Nanobody variants against an ABM domain-containing protein

Our target is an ABM domain-containing protein, or possibly a single domain of it. The site takes in a helical stretch and a nearby loop that runs into a strand, and it offers a mix of charged, polar and hydrophobic side chains.

Here is the target sequence: MAVKAYLQVTMVIPEKNRAAAAKVYTDYREPFLKTIPGAETKDLLIRDEDVQVLHGFDSVEHAKAYLDSEMFTQHVFPGLKPTWTADPEVRIYSVN

The binder is a nanobody, and it starts as: DVQLVESGGGLVQPGGSLRLSCAASGFAFSDAVMSWFRQAPGKEREFIGAIKRISGSTYYADSEKGRFTISRDNSKNTLYLQMNSLRPEDTAVYYCAAIRLESVPRDRLKEYWGQGTLVTVSS

This is the structural model for those sequences.
Amino acid sequence: MAVKAYLQVTMVIPEKNRAAAAKVYTDYREPFLKTIPGAETKDLLIRDEDVQVLHGFDSVEHAKAYLDSEMFTQHVFPGLKPTWTADPEVRIYSVN
Amino acid sequence: DVQLVESGGGLVQPGGSLRLSCAASGFAFSDAVMSWFRQAPGKEREFIGAIKRISGSTYYADSEKGRFTISRDNSKNTLYLQMNSLRPEDTAVYYCAAIRLESVPRDRLKEYWGQGTLVTVSS
């Protein structure tokens, strides 16, 4: 219903790997929105220095649980790993 | 220093059972999703299953037929893979892995792998 938390996964992805990373995002956007508890929004944010997947959740607890999920650990994370040059930065914010 | 060390591999006859261990040091299991993988000769590494950080619930690859069970002992910081009804096609190097959220120096997701333990299923 309403976004009450954001999960930010930020990755340094060289230009040559941006298409592959975007495909993982595109392939899992609808499954994320349909099946992940508390999922409300998912956006791909792009700048020259890095790429961020911004996830909106109805709670901080659902944002945390997604990081344990089979979708993230066995599909999204392994699919994105070949594309980045540094370990992803992860932050969770509550919405005031 | 994060370290994962598998043990318990060896030669076993078809139909037999084997329990693999993965001893973790340098982090608490509550910080990581712990997983088992295997790689047979000439094949790509294959996911077997994982155990979630907090709840301790498990999930397995769709191809897994229920012969393998993942568990952990938090007091020993050790992950287990119980393998039953073993077949020659289960012959592989078995790896444990961790995806850990590390807060120092910054909140990063890091993946760690053990060196593997060889399981051979043969008459």

Residues are numbered sequentially along each chain, without an antibody numbering scheme. All structures and binding effects here are computed, and would take experiments to confirm. Each step is compared with the parent sequence, meaning the best design so far.

We begin in the binder's CDR2 with Tyr59Ser. The tyrosine rests against target Ser69, Glu70 and Gln74 and hydrogen bonds to Thr73. With serine, the modelled interaction gets much weaker. The binder can no longer be placed reliably, probably because serine, though it keeps a hydroxyl, has neither the ring's packing surface nor its reach.

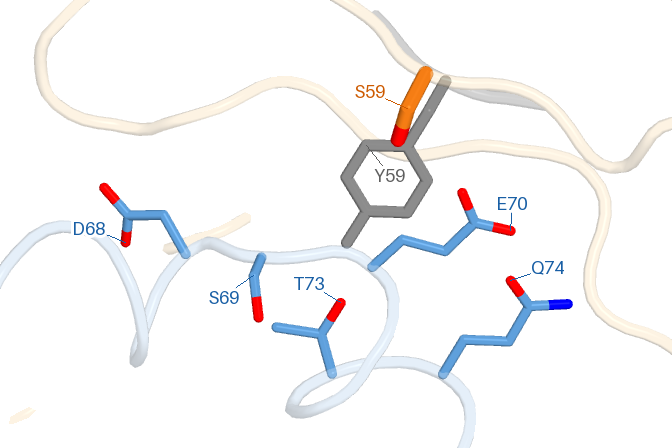
Tyr59Ser, with the old side chain in gray, the new one in orange, and target Asp68, Ser69, Glu70, Thr73 and Gln74 in blue. In every panel, a dashed line is a polar contact in that particular model; the text follows the consensus of the predictions, so the two can differ.

Next is Asp107Tyr in CDR3, where the aspartate's backbone hydrogen bonds to the backbone of target Val90. The modelled interaction weakens. That bond survives, and binder Lys110 even gains a salt bridge to target Asp87, so the contacts do not explain the loss.

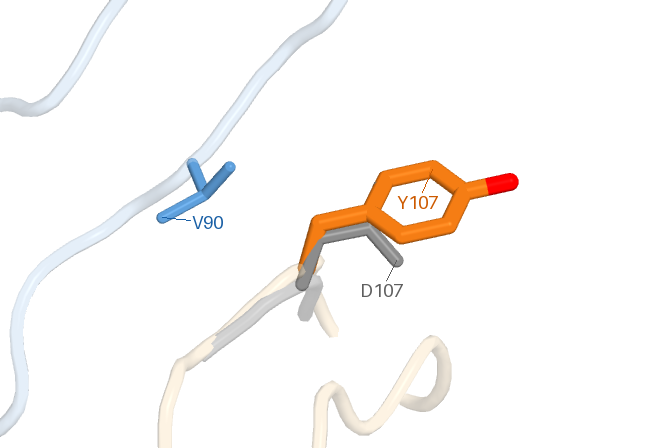
Asp107Tyr beside target Val90.

Phe29Ile changes a CDR1 residue that has no consistent contact with the target. Here the modelled interaction gets stronger, and this variant becomes the parent sequence. Isoleucine does not engage the target either. The salt bridge from binder Lys110 to target Asp87 appears again, but we just saw it accompany a loss. An indirect effect on the shape of CDR1 is one possibility.

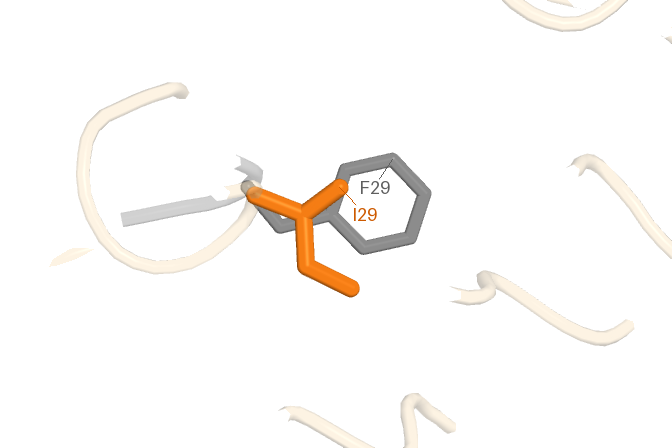
Phe29Ile, with no target residue near enough to draw.

Now take Tyr59Thr + Leu109Lys. In this parent, the tyrosine lies against target Ser69 and Glu70 and hydrogen bonds to Thr73 and the Asp68 backbone. The leucine, in CDR3, nestles among target Phe72, Phe77 and Val90 and makes a backbone hydrogen bond with Pro88. The pair leaves the modelled interaction far weaker, with no dependable binding arrangement. Losing a ring and putting a charge into a hydrophobic patch could each be costly, and this step cannot separate them.

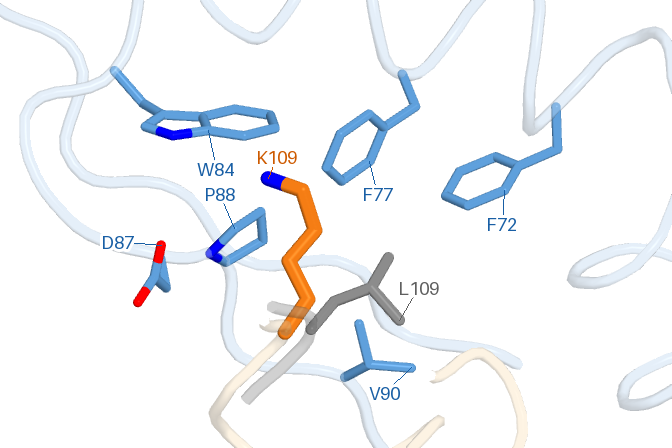
Leu109Lys laid onto the parent's pose, with target Phe72, Phe77, Trp84, Asp87, Pro88 and Val90.

Tyr59Asn changes only that tyrosine, with its contacts to target Asp68, Ser69, Glu70 and Thr73. The result is a much weaker modelled interaction. Asparagine touches just Glu70, and binder Arg53 loses hydrogen bonds to target Lys64 and Asp68. This suggests that the tyrosine also helps seat the rest of CDR2.

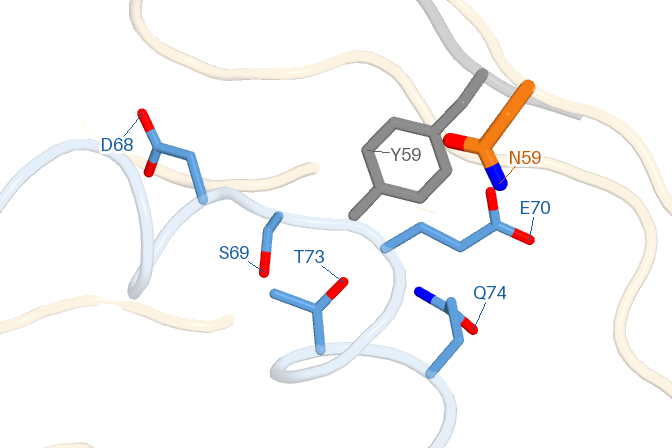
Tyr59Asn with target Asp68, Ser69, Glu70, Thr73 and Gln74.

In CDR3, Leu101Ile replaces a leucine that leans on target Val90. The modelled interaction is about the same, and we keep the parent sequence. Isoleucine only grazes target Leu67 and Val90, while binder Leu109 adds packing against target Pro88. These small shifts may offset one another.

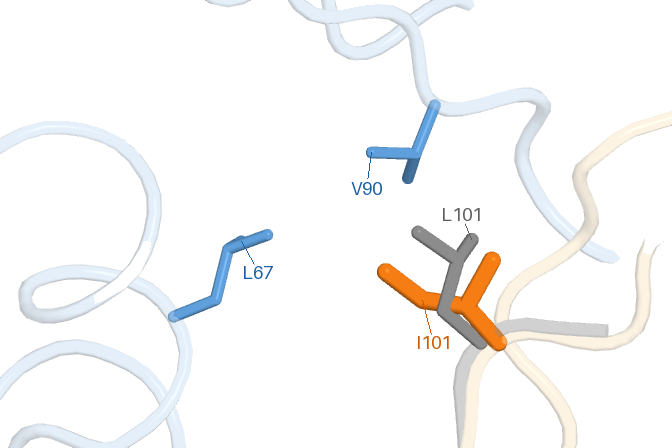
Leu101Ile near target Leu67 and Val90.

Ile54Leu makes the opposite exchange in CDR2, where isoleucine sits against target Lys64 and Asp68 and hydrogen bonds to Asp68 through its own backbone. We see essentially no change in the modelled interaction, so isoleucine stays. Leucine makes the same contacts, and the position seems to accept either branching pattern.

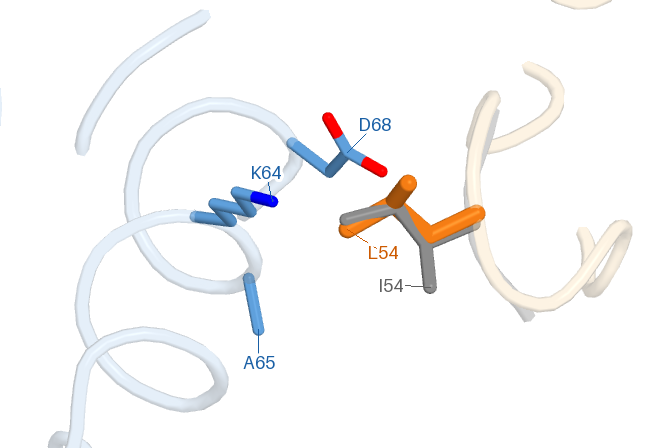
Ile54Leu alongside target Lys64, Ala65 and Asp68.

With Glu111Tyr, we change a CDR3 glutamate that lies against target Phe77 and forms a salt bridge with Lys81. The modelled interaction weakens sharply. Tyrosine still meets Phe77, but the salt bridge is gone. Binder Ile99 also loses contact with target Phe77, and binder Arg106 loses its bridge to target Glu89. The missing negative charge is a likely cause, and the bulky ring may disturb the loop as well.

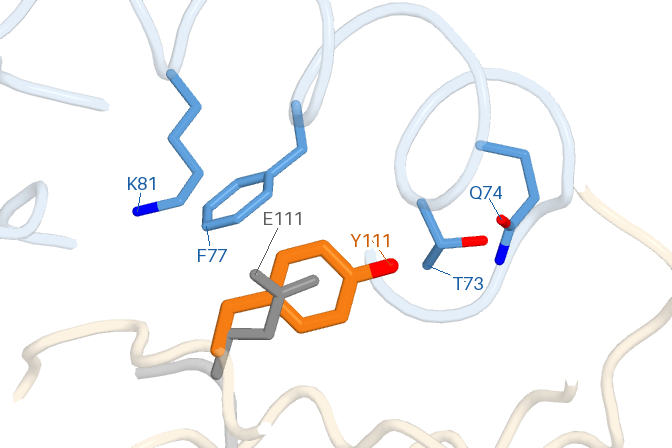
Glu111Tyr with target Thr73, Gln74, Phe77 and Lys81.

Val104Gly removes a CDR3 side chain that makes no lasting target contact. This strengthens the modelled interaction, and the mutation joins Phe29Ile in the parent sequence. Glycine makes no lasting contact either, but binder Arg106 now packs against target Glu89, while binder Lys110 gives up its salt bridge to target Asp87. Glycine allows backbone angles that valine resists, so perhaps the loop settles more comfortably.

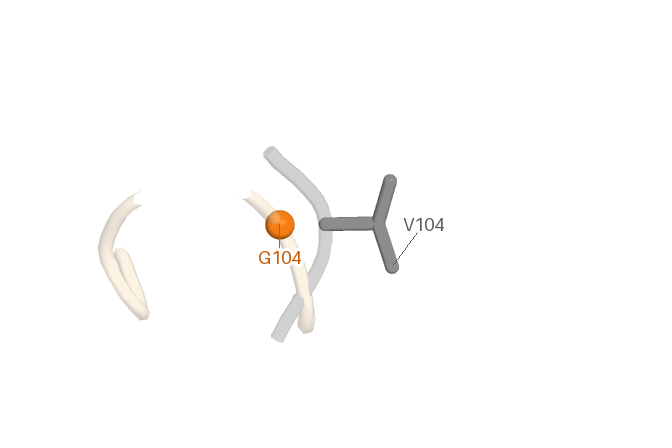
Val104Gly, with no target residue within drawing range.

The next step is Val33Trp + Arg108Met. The valine, in CDR1, touches target Asp68 and Thr73. The arginine, in CDR3, lies along target Asp87 and Glu89 and hydrogen bonds to the Asp87 backbone. Together the mutations make the modelled interaction much weaker, and the binder's placement becomes uncertain. Tryptophan may be too large, and methionine lacks arginine's positive charge beside an acidic surface. Either or both could be responsible.

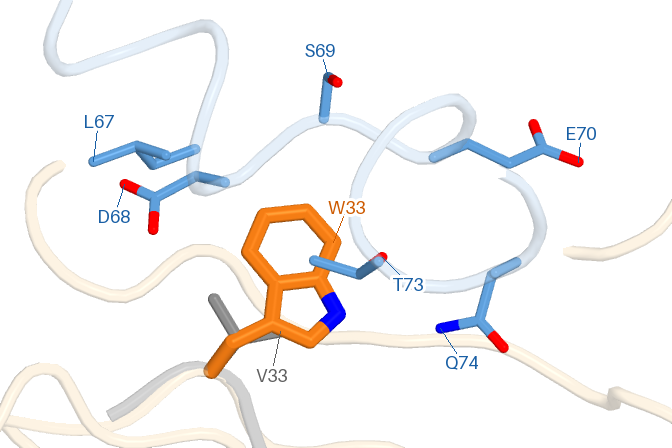
Val33Trp with target Leu67, Asp68, Ser69, Glu70, Thr73 and Gln74.

In Ser35Gly + Tyr59Ala, we change a CDR1 serine that just brushes target Gln74, along with the tyrosine spanning target Asp68, Ser69, Glu70 and Thr73. The modelled interaction comes out far weaker. Neither new residue holds a target contact, and binder Arg53 again loses hydrogen bonds to target Lys64 and Asp68. The resemblance to Tyr59Asn points toward the missing ring, although the glycine may contribute.

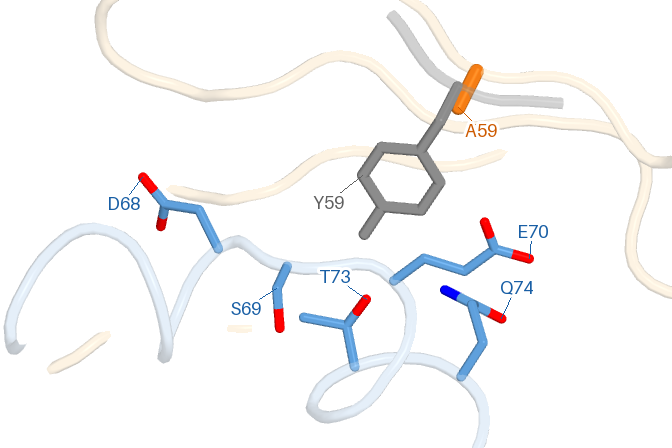
Tyr59Ala facing target Asp68, Ser69, Glu70, Thr73 and Gln74.

Now consider Lys52Arg + Arg100Val. The lysine, in CDR2, rests on target Asp68, whereas the CDR3 arginine has no regular partner on the target. The modelled interaction grows stronger, and both mutations enter the parent sequence. The new Arg52 still rests on Asp68, and Val100 remains without a partner. The contacts offer no explanation, and we cannot credit either mutation alone.

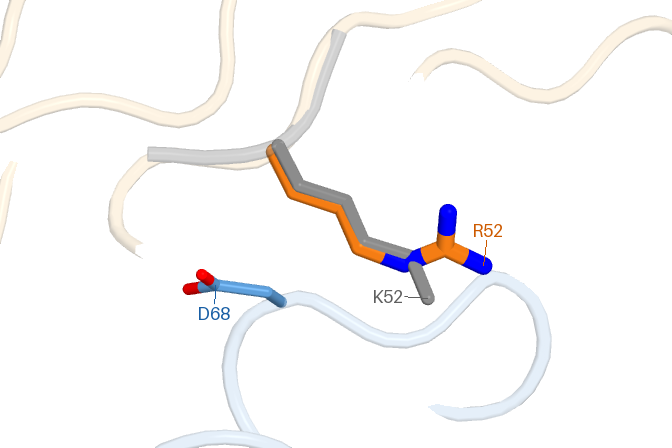
Lys52Arg next to target Asp68.

Ile99Thr alters a CDR3 residue that packs against target Thr73 and Phe77. We get a much weaker modelled interaction. Threonine maintains neither contact, presumably because it is too short and too polar to cover this partly aromatic surface.

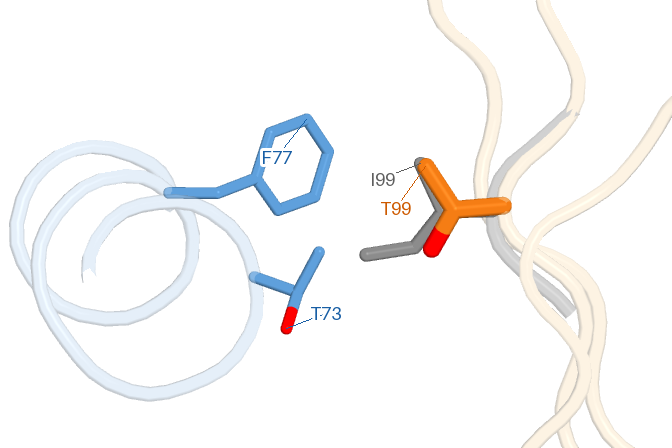
Ile99Thr with target Thr73 and Phe77.

Ile99Val starts from the same isoleucine, against target Thr73 and Phe77. The modelled interaction is weaker, though by less than with threonine. Valine holds on to Phe77 but loses Thr73. Since valine and threonine are similar in shape, the comparison suggests that hydrophobic character preserves the aromatic contact, while isoleucine's extra carbon supplies the reach to Thr73.

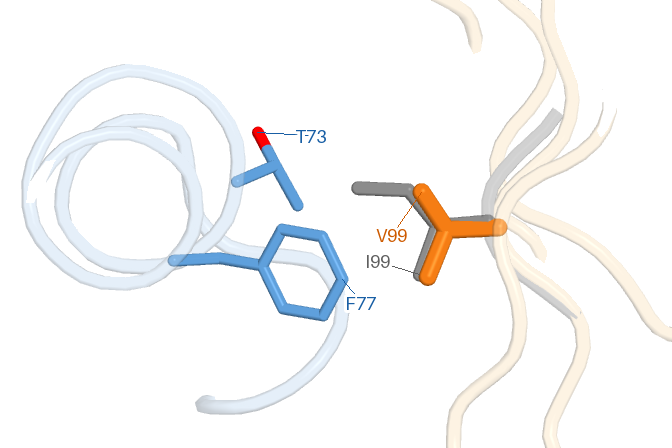
Ile99Val with target Thr73 and Phe77.

Val33Ala + Arg52Lys shortens the valine that touches target Asp68 and Thr73, and returns the arginine on Asp68 to lysine. This combination weakens the modelled interaction. Lysine keeps its contact, but alanine hardly reaches the valine's partners. Binder Tyr59 loses its hold on target Ser69 and the Asp68 backbone, although binder Ser35 gains a hydrogen bond to target Gln74. Looser packing around alanine is plausible, but the return to lysine may matter too.

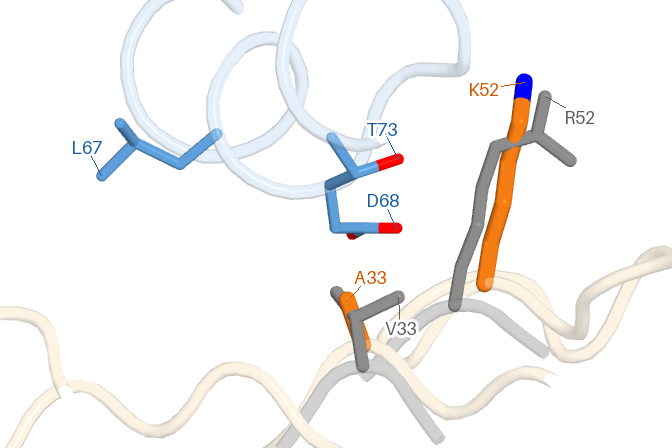
Val33Ala + Arg52Lys near target Leu67, Asp68 and Thr73.

Glu111Thr takes us back to the glutamate that contacts target Phe77 and pairs with Lys81. The modelled interaction becomes much weaker. Threonine only skims those residues. With both a large and a small neutral replacement faring badly, we can infer that this position benefits from a negative charge on a side chain long enough to meet the lysine.

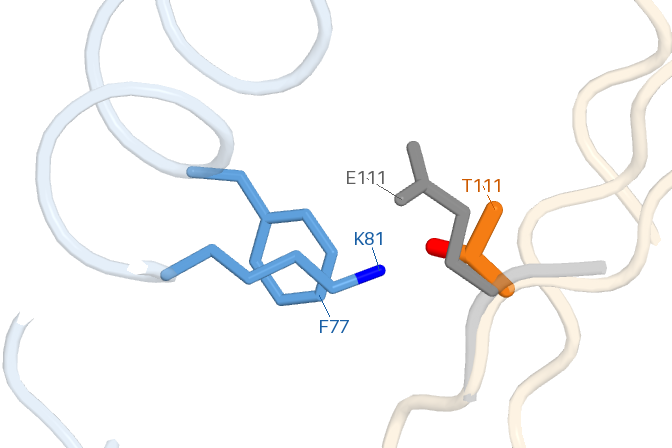
Glu111Thr beside target Phe77 and Lys81.

Leu109Asn changes, on its own, the leucine among target Phe72, Phe77 and Val90, whose backbone bonds to Pro88. The modelled interaction is greatly weakened, and no reliable arrangement of the complex emerges. Asparagine is roughly leucine's size, so its polarity is the likely problem, a reading that also fits the earlier variant carrying lysine here.

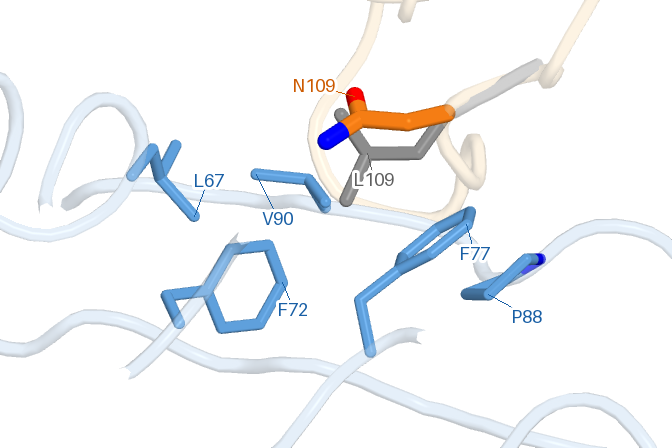
Leu109Asn laid onto the parent's pose, with target Leu67, Phe72, Phe77, Pro88 and Val90.

Val33Tyr puts a ring in place of the valine against target Asp68 and Thr73. The modelled interaction gets far weaker. Tyrosine keeps that packing and even adds hydrogen bonds to target Thr73 and Gln74, but binder Tyr59 loses its contacts with target Ser69 and the Asp68 backbone. The new ring may be crowding a more valuable neighbour. Alongside the alanine and tryptophan variants, each of which carried a second mutation, this suggests a space suited to valine.

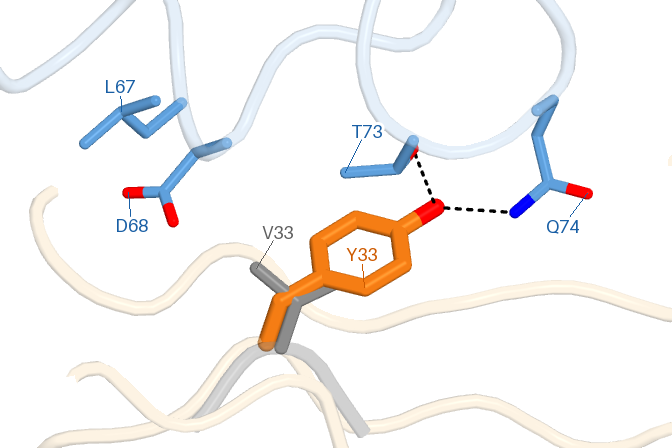
Val33Tyr with target Leu67, Asp68, Thr73 and Gln74.

Ser35Arg lengthens the CDR1 residue that lightly touches target Gln74. The modelled interaction stays about level, and the parent sequence is retained. Arginine hydrogen bonds to target Gln74 and the Thr73 backbone, while binder Tyr59 gains packing on Gln74 and loses its bond to the target's Asp68 backbone. The gains and the loss may roughly cancel.

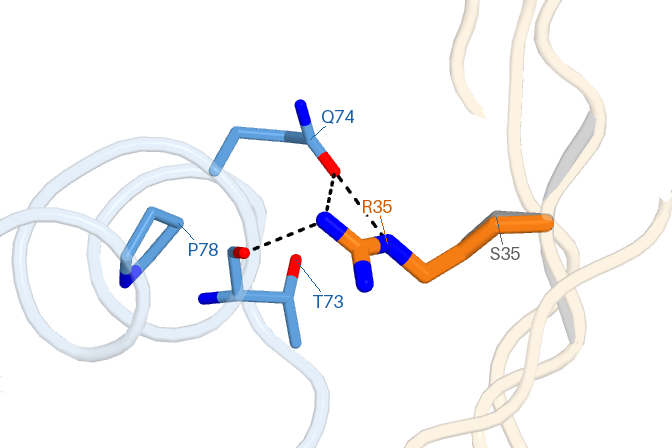
Ser35Arg near target Thr73, Gln74 and Pro78.

The best design overall carries Phe29Ile + Lys52Arg + Arg100Val + Val104Gly. Its modelled interaction is much stronger than that of the starting nanobody, and its interface is predicted with confidence.

Here is its sequence: DVQLVESGGGLVQPGGSLRLSCAASGFAISDAVMSWFRQAPGKEREFIGAIRRISGSTYYADSEKGRFTISRDNSKNTLYLQMNSLRPEDTAVYYCAAIVLESGPRDRLKEYWGQGTLVTVSS

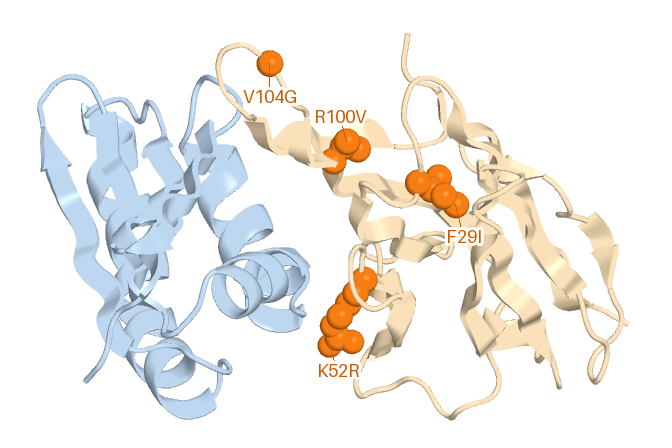
The whole final complex, with the target in pale blue, the binder in pale orange, and the side chains that differ from the start as orange spheres.

So what does this target want from a binder? Along the helical stretch, the predictions favor tyrosine at binder position 59, with its ring against target Ser69 and Glu70 and hydrogen bonds to Thr73 and the Asp68 backbone. They favor a compact valine at binder position 33 and accept isoleucine or leucine at 54. Binder Arg52 and Arg53 sit against target Asp68, with Arg53 forming a salt bridge, though neither was changed in isolation.

In CDR3, the predictions favor hydrophobic Ile99 against target Thr73 and Phe77, hydrophobic Leu109 among target Phe72, Phe77 and Val90, and acidic Glu111 opposite target Lys81. The loop's backbone bonds to target Pro88 and Val90, and aspartate is preferred to tyrosine at binder position 107. Away from direct contact, the binder does better with Ile29 and Gly104, and with Val100 when it comes together with Arg52.

The predictions argue against shrinking binder Tyr59, making positions 99 or 109 polar, removing the charge at 111, or putting a large ring at 33. They also caution against judging a mutation by its new hydrogen bonds or salt bridges, since on this surface those alone do not ensure a stronger modelled interaction.